# Nanobody design against a Paenibacillus FeS cluster biogenesis protein

The target is an FeS cluster biogenesis domain-containing protein from Paenibacillus, possibly just one domain of it.

Target sequence: MQITLDQAAKEMISRQLGDQEGQLRLVYDTEGCGCYGITVLHIVNKPQPHDEKLLNDDFPFWVDPQHAVFYEDQLTLKGEPVTRSFKLSGQSQSYNLNMRLEDQR

Starting nanobody, numbered sequentially along the chain: EVQLVESGGGLVQPGGSLRLSCAASGFPFRDYSMAWFRQAPGKEREGVSGIIIRTGVTYYADSVKGRFTISSDNAKNTVYLQMNSLRPEDTAVYYCARSTNRYIYSLKPEKYAYWGKGTLVTVSS

Here is the predicted structure of the unmutated complex.
Amino acid sequence: MQITLDQAAKEMISRQLGDQEGQLRLVYDTEGCGCYGITVLHIVNKPQPHDEKLLNDDFPFWVDPQHAVFYEDQLTLKGEPVTRSFKLSGQSQSYNLNMRLEDQR
Amino acid sequence: EVQLVESGGGLVQPGGSLRLSCAASGFPFRDYSMAWFRQAPGKEREGVSGIIIRTGVTYYADSVKGRFTISSDNAKNTVYLQMNSLRPEDTAVYYCARSTNRYIYSLKPEKYAYWGKGTLVTVSS
């Protein structure tokens, strides 16, 4: 499974990382939605012990393998600077059109 | 073992251009941010521009946006600063620096661990 970032996404993530190191985690969060989860992007110090790496040359990206089954093998992450959000999509569907980046460091 | 060698400084008239180079060695070039800083007489060293080598993300101080362009040639382990529309206020010693940590999006001098000796840029009539 791999994730590809556009230039806006790279810039927005780099700005949030700032002067501290961090790693990215794709999280399927069910707490805010009782019927179905929503994908969010976290900045973390360490991946969870069970996390698997997403192929990406720009940043260390991780996902819980139990949630990885929800996604296509090839993901695209686009940044939206005006709304300070991201669009996560695959080849056949979109997973979150207004995804937040949450700094959990 | 980390070495940063700046070159390309000189005397130029207002409105002119210069291109600075920083040859880097002794570390995994792609793993770090590189930046240009400058220090004018009687002033504190200030950040000018930076680049995160791995991602190509660039950033600039407001005073140089639109006039200066930072770039890198990863095959040559070299960072460039193209300075256009130069003003007398740009006169300073320009330093190349490598970040302490990876993925640094900052022009704070304390986030940079290694420094070149600097190259003088003089903008004068």
């Amino acid at each position: 499974m791999q994730i590809t970032l556009d230039q806006a996404a790279k810039e927005m993530i780099s700005r949030q990382l700032g002067d501290q190191e961090g790693q990215l985690r794709l999280v399927y969060d069910t707490e805010g939605c009782g019927c179905y989860g929503i994908t969010v992007l976290h900045i973390v110090n360490k991946p969870q012990p069970h996390d698997e790496k997403l192929l990406n040359d720009d940043f260390p990206f991780w996902v819980d393998p139990q949630h990885a089954v929800f996604y296509e093998d090839q993901l695209t992450l686009k940044g939206e600077p005006v709304t300070r959000s991201f669009k996560l999509s695959g080849q056949s569907q979109s997973y979150n059109l207004n995804m937040r980046l949450e700094d959990q460091r | 073992e980390v070495q940063l060698v700046e070159s390309g400084g000189g005397l130029v008239q207002p409105g002119g251009s210069l291109r600075l180079s920083c040859a880097a060695s002794g570390f995994p070039f792609r793993d770090y941010s590189m930046a240009w800083f400058r220090q004018a007489p009687g002033k504190e060293r200030e950040g000018v521009s930076g680049i995160i080598i791995r991602t190509g993300v660039t950033y600039y101080a407001d005073s140089v946006k639109g006039r200066f362009t930072i770039s890198s040639d990863n095959a040559k382990n070299t960072v460039y600063l193209q300075m256009n529309s130069l003003r007398p206020e740009d006169t300073a010693v320009y330093y190349c620096a490598r970040s302490t940590n990876r993925y640094i999006y900052s022009l704070k001098p304390e986030k940079y661990a290694y420094w070149g000796k600097g190259t003088l840029v003089t903008v004068s009539s």

None of these binders has been made or tested; all structures and binding effects are predictions.

## 1. Position 57

The first trial puts alanine in place of the binder's Val57, a CDR2 residue resting against Lys10, Glu11 and Ser14 of a target helix. The variant is predicted to bind worse than the starting design, which remains the current lead. It has no reliably modelled position on the target. Alanine is probably too short to cover the surface that valine does.

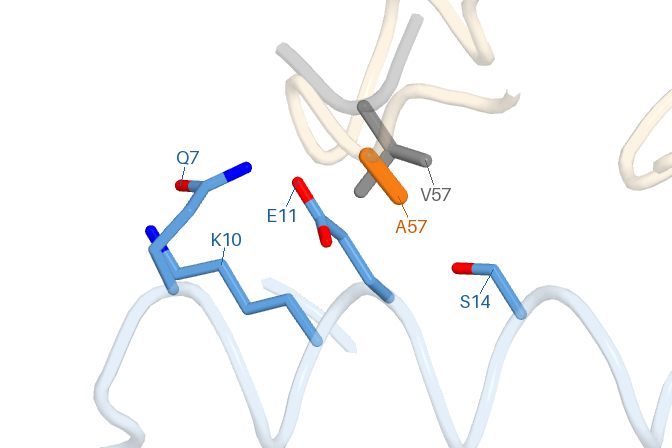
Alanine (orange) in place of Val57 (gray), with target Gln7, Lys10, Glu11 and Ser14 (blue). Dashes in these pictures mark polar contacts in a single prediction; the text counts only contacts that most of the models share.

## 2. Positions 57 and 102

The binder takes glycine in place of Val57, on that helix, and asparagine in place of Arg102, a CDR3 residue grazing target Glu21. Compared with the current lead, the computed result is worse. The binder's placement becomes uncertain. Losing valine's side chain is a plausible cause, but the two replacements cannot be separated.

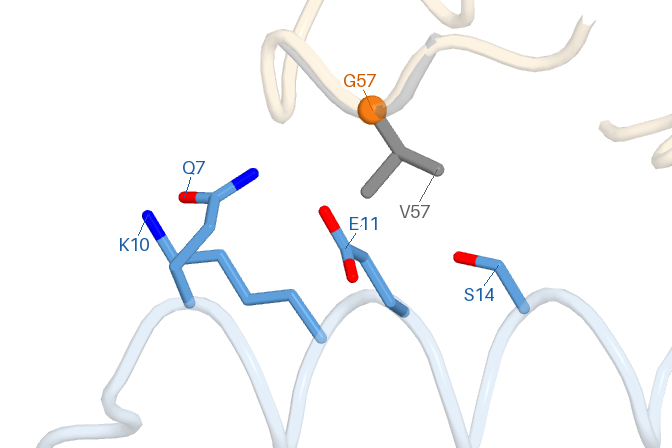
Glycine in place of Val57, overlaid on the earlier design's pose, with target Gln7, Lys10, Glu11 and Ser14.

## 3. Position 105

Phenylalanine goes in place of Tyr105 in CDR3. The tyrosine lies against target Ser14, Arg15 and Gly18, hydrogen-bonds to Arg15 and forms a backbone-to-backbone hydrogen bond with Gly18. The replacement leaves the binder's predicted hold looser than the current lead's. No dependable pose emerges. Only the hydroxyl is removed, suggesting that this polar group matters.

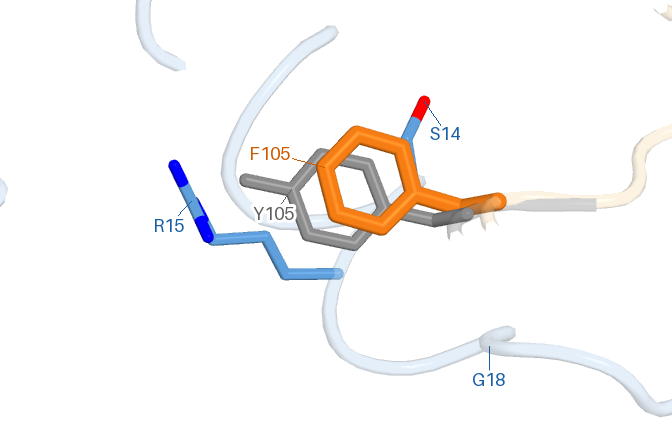
Phenylalanine in place of Tyr105, with target Ser14, Arg15 and Gly18.

## 4. Positions 57 and 106

This trial combines tryptophan in place of the helix-facing Val57 with leucine in place of Ser106, a CDR3 residue that brushes target Asp19. The modelled effect on binding is detrimental, and the binder cannot be placed with confidence. Tryptophan may crowd the helix, or leucine may sit poorly beside a carboxylate; the trial does not distinguish these possibilities.

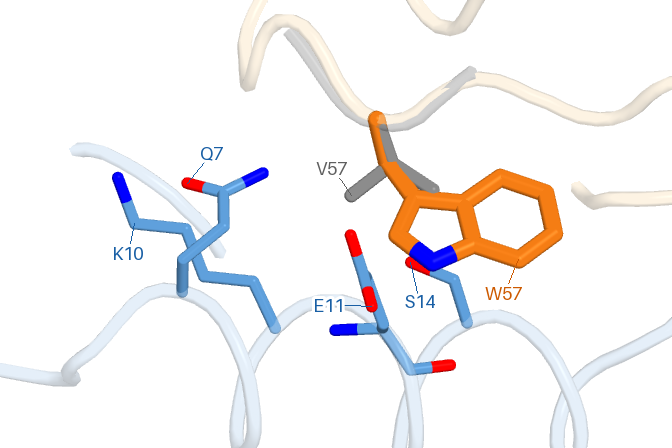
Tryptophan in place of Val57, overlaid on the earlier design's pose, with target Gln7, Lys10, Glu11 and Ser14.

## 5. Position 111

Tyrosine goes in place of CDR3's Lys111, which touches target Asp19 and forms a salt bridge with it. In predicted binding, the advantage goes to the current lead. The variant's docking is unresolved. A neutral ring cannot form the salt bridge, so positive charge probably helps near this acidic loop residue.

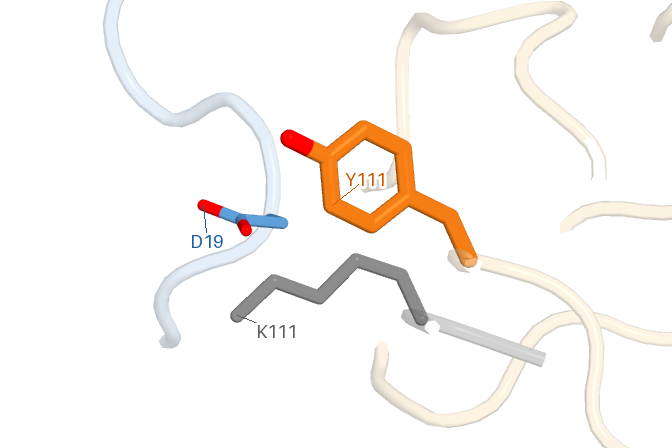
Tyrosine in place of Lys111, with target Asp19.

## 6. Position 56

The binder receives aspartate in place of Gly56, a CDR2 residue in marginal contact with Gln7 of the target helix. This variant is predicted to bind better and becomes the current lead. Binder Asp56 and Thr55 both gain backbone hydrogen bonds to Gln7. Replacing flexible glycine may steady the loop in a suitable shape; no salt bridge to the new carboxylate appears.

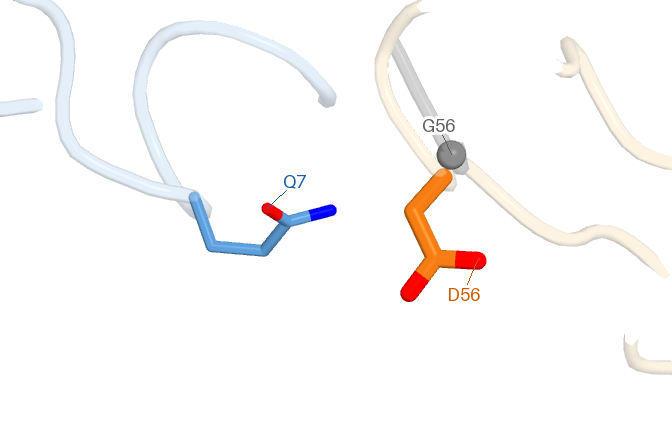
Aspartate in place of Gly56, with target Gln7.

## 7. Position 105

Phenylalanine in place of Tyr105 returns, now alongside Asp56, with the tyrosine's contacts to target Ser14, Arg15 and Gly18 as before. Against the current lead, the computed outcome is worse. The ring keeps its packing and the backbone bond to Gly18 survives, but the hydrogen bond to Arg15 disappears. That loss again points to the hydroxyl.

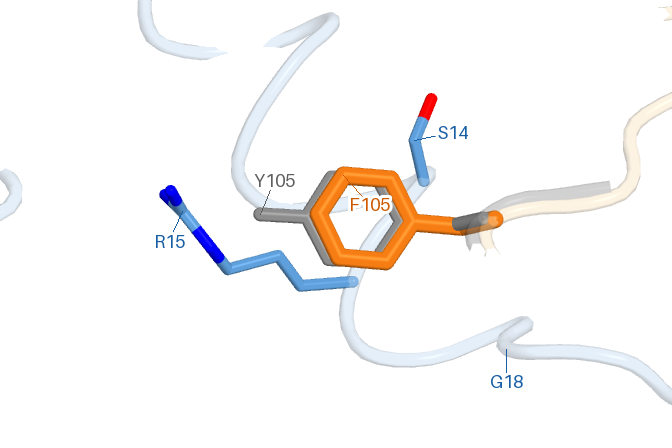
Phenylalanine in place of Tyr105, with target Ser14, Arg15 and Gly18.

## 8. Position 57

Leucine goes in place of Val57, which in the current lead contacts target Lys10 and Glu11. The predicted hold becomes far looser, with no trustworthy pose. Since both alanine and leucine fall short, hydrophobicity alone seems insufficient. Valine's compact shape, branched close to the backbone, is probably what suits the helix.

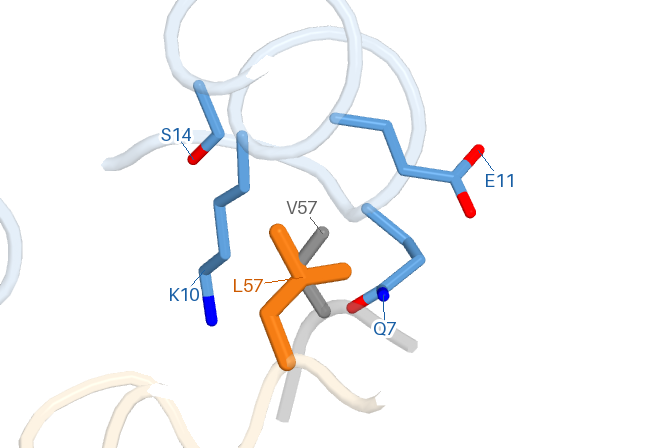
Leucine in place of Val57, with target Gln7, Lys10, Glu11 and Ser14.

## 9. Position 104

This trial puts histidine in place of Ile104, a CDR3 residue lying against target Asp19. The effect on modelled binding is strongly detrimental. No convincing arrangement of the complex results, so contacts offer no explanation. The rigid ring may be hard to accommodate beside the target loop.

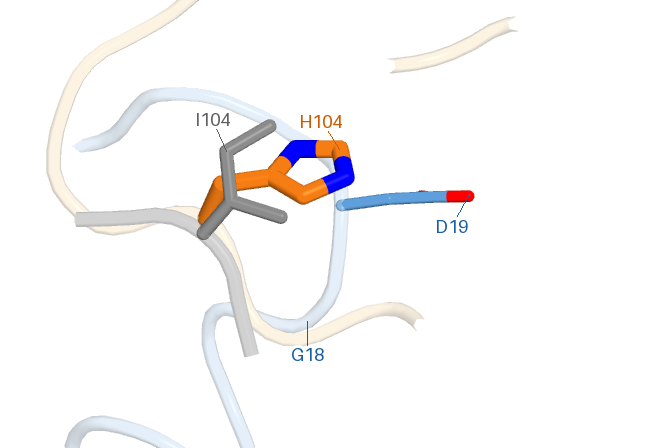
Histidine in place of Ile104, with target Gly18 and Asp19.

## 10. Position 105

Glutamine goes in place of Tyr105, whose ring covers target Ser14, Arg15 and Gly18 at the helix end. Predicted binding favors the current lead by a wide margin, and the variant's pose is uncertain. Glutamine can form hydrogen bonds but lacks a broad, flat face, suggesting that the ring matters as well as the hydroxyl.

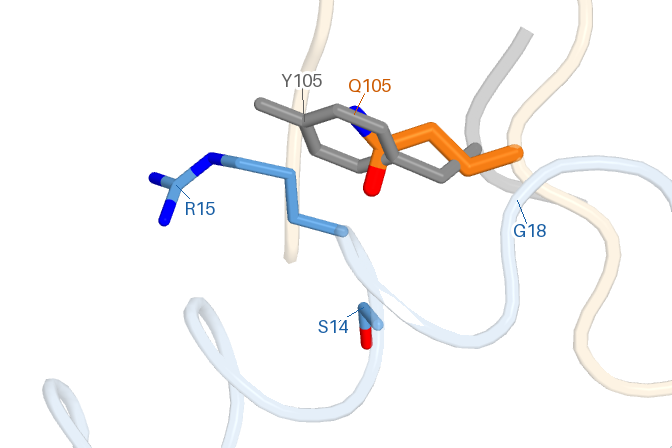
Glutamine in place of Tyr105, with target Ser14, Arg15 and Gly18.

## 11. Position 30

The binder takes lysine in place of Arg30, a CDR1 residue salt-bridged to target Asp57. The variant is expected to bind about as well as the current lead, which stays. Lysine makes no lasting target contact, while binder Ser106 settles against target Asp19. Either the salt bridge contributes little or the new contact offsets its loss.

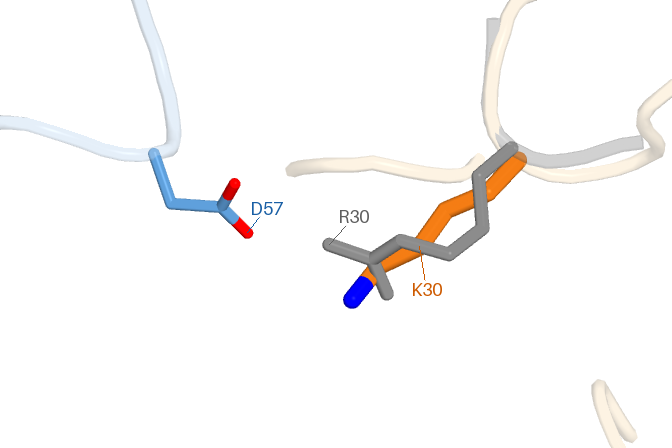
Lysine in place of Arg30, with target Asp57.

## 12. Position 55

Valine goes in place of CDR2's Thr55, which touches target Lys10 and Asp58 and makes a backbone hydrogen bond to Gln7. The computed result is far better, making this the current lead. Valine keeps those contacts and adds target Phe59, while binder Ser106 gains contact with target Asp19. Exchanging a hydroxyl for a methyl preserves the shape and probably suits the nonpolar phenyl ring and lysine stem.

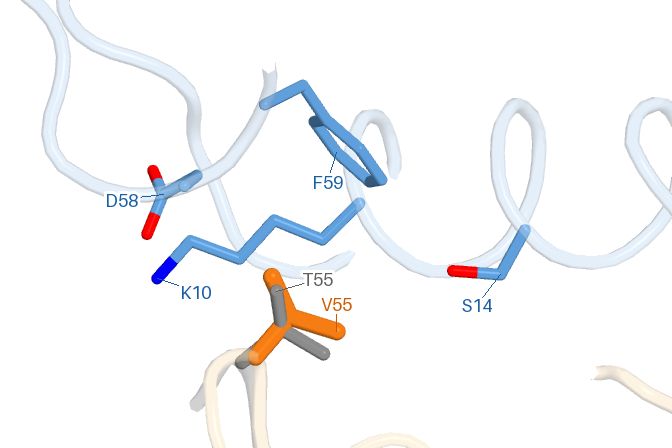
Valine in place of Thr55, with target Lys10, Ser14, Asp58 and Phe59.

## 13. Position 101

This trial puts leucine in place of Asn101, a CDR3 residue resting on target Glu21. The predicted hold stays about as it was, and the current lead is kept. Leucine makes the same contact, suggesting that either a polar or a nonpolar side chain of this size serves in this design.

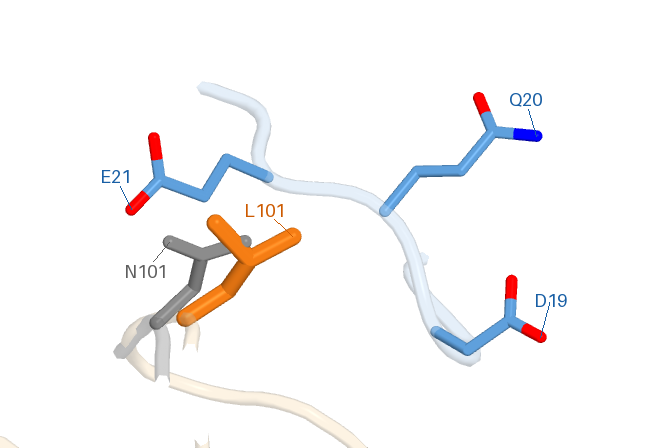
Leucine in place of Asn101, with target Asp19, Gln20 and Glu21.

## 14. Position 33

Threonine goes in place of Ser33, a CDR1 residue with no persistent target contact. The modelled effect on binding is roughly neutral, so the current lead stands. Threonine also stays clear of the target, which likely explains why its extra methyl matters little.

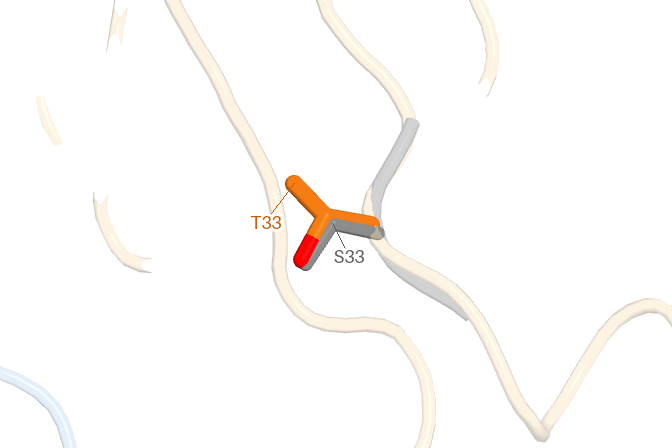
Threonine in place of Ser33, with no target residue close enough to show.

## 15. Position 104

The binder receives asparagine in place of Ile104, which lies against target Asp19. In predicted binding, the advantage goes to the variant, now the current lead. Asparagine only skims target Gly18 and Asp19, but binder Asn101 gains a hydrogen bond to the Asp19 backbone. A compact polar residue may let the loops settle together better than isoleucine or the bulkier histidine does.

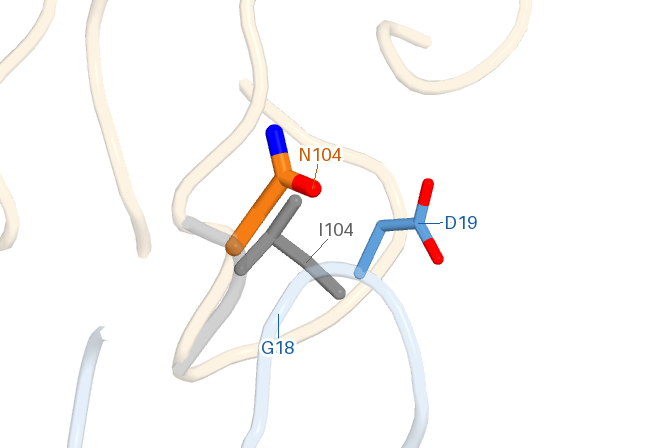
Asparagine in place of Ile104, with target Gly18 and Asp19.

## 16. Position 105

Arginine goes in place of Tyr105, which here contacts target Ser14, Arg15 and Gly18 and retains its backbone bond to Gly18. The variant is predicted to bind far worse than the current lead.

The backbone bond persists, but packing narrows to Arg15, bringing like charges together. Binder Arg102 gains a backbone hydrogen bond to target Glu21, and binder Lys111 a salt bridge to target Asp19. Repulsion and the missing ring apparently outweigh both.

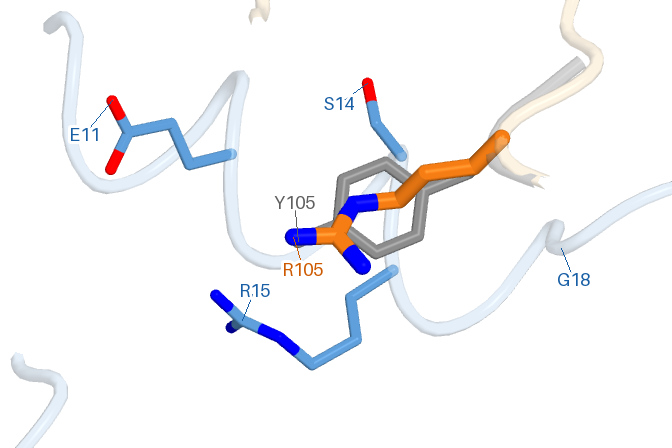
Arginine in place of Tyr105, with target Glu11, Ser14, Arg15 and Gly18.

## 17. Positions 33 and 102

This trial pairs threonine in place of Ser33, which sits off the interface, with proline in place of Arg102, which grazes target Glu21. The computed outcome is better, and both enter the current lead.

Neither new residue keeps a target contact, so contacts do not explain the gain. Proline may stiffen CDR3, and threonine alone was neutral on an earlier lead. Proline is never tried alone, however, so the credit stays with the pair.

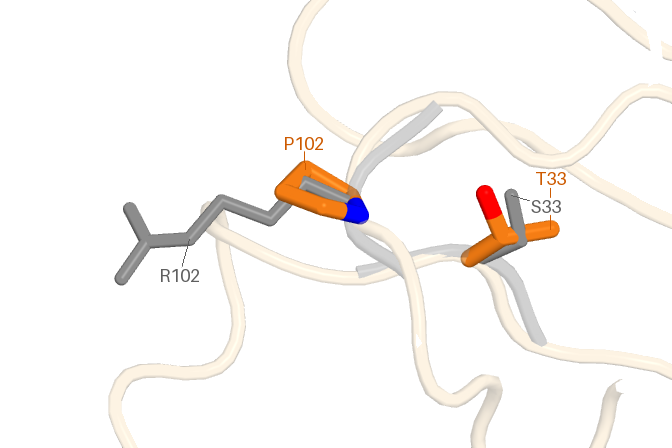
Proline in place of Arg102 and threonine in place of Ser33, with no target residue close enough to show.

## 18. Position 106

Aspartate goes in place of Ser106, which now rests against target Asp19. The replacement leaves the predicted hold looser than the current lead's. The contact remains but brings two negative charges together, and binder Tyr103 loses touch with target Pro60. Repulsion probably nudges CDR3 out of position.

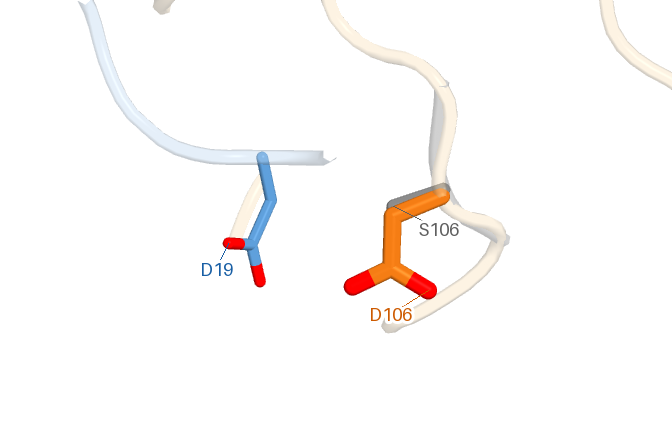
Aspartate in place of Ser106, with target Asp19.

## The final design

The best design comes from trial 17 and carries Thr33, Val55, Asp56, Pro102 and Asn104. It is predicted to bind far better than the starting nanobody, with a confidently modelled interface.

Final sequence: EVQLVESGGGLVQPGGSLRLSCAASGFPFRDYTMAWFRQAPGKEREGVSGIIIRVDVTYYADSVKGRFTISSDNAKNTVYLQMNSLRPEDTAVYYCARSTNPYNYSLKPEKYAYWGKGTLVTVSS

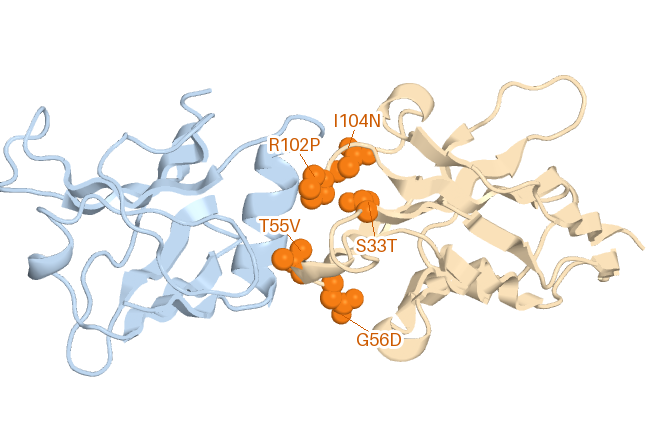
The final complex, with the target pale blue, the binder pale orange and side chains that differ from the start as orange spheres.

## What the predictions favor

Along the target helix, the predictions favor small, branched, nonpolar side chains in CDR2. Binder Val57 covers target Lys10, Glu11 and Ser14, while binder Val55 reaches target Lys10, Asp58 and Phe59. Aspartate is preferred to glycine at binder position 56, where the backbone bonds to target Gln7. At the helix end, binder position 105 wants tyrosine, with a ring for packing and a hydroxyl for target Arg15.

Around target Asp19, they favor positive or small, neutral polar residues: the binder's Lys111, Ser106 and Asn104, with Asn101 bonding to the target backbone. Pro102 and Thr33 are favored together.

The binder's Lys108 forms a salt bridge with target Asp19, its Arg54 pairs with target Asp57, and its Tyr103 contacts target Leu17, Asp58, Phe59 and Pro60. These are never varied, so their importance is untested. The binder's Arg30 also pairs with target Asp57 but tolerates lysine.

On the binder, the predictions argue against shrinking or enlarging Val57, removing the ring or hydroxyl of Tyr105, and placing histidine at 104 or tyrosine at 111. They also disfavor like charges, whether arginine facing target Arg15 or aspartate facing target Asp19.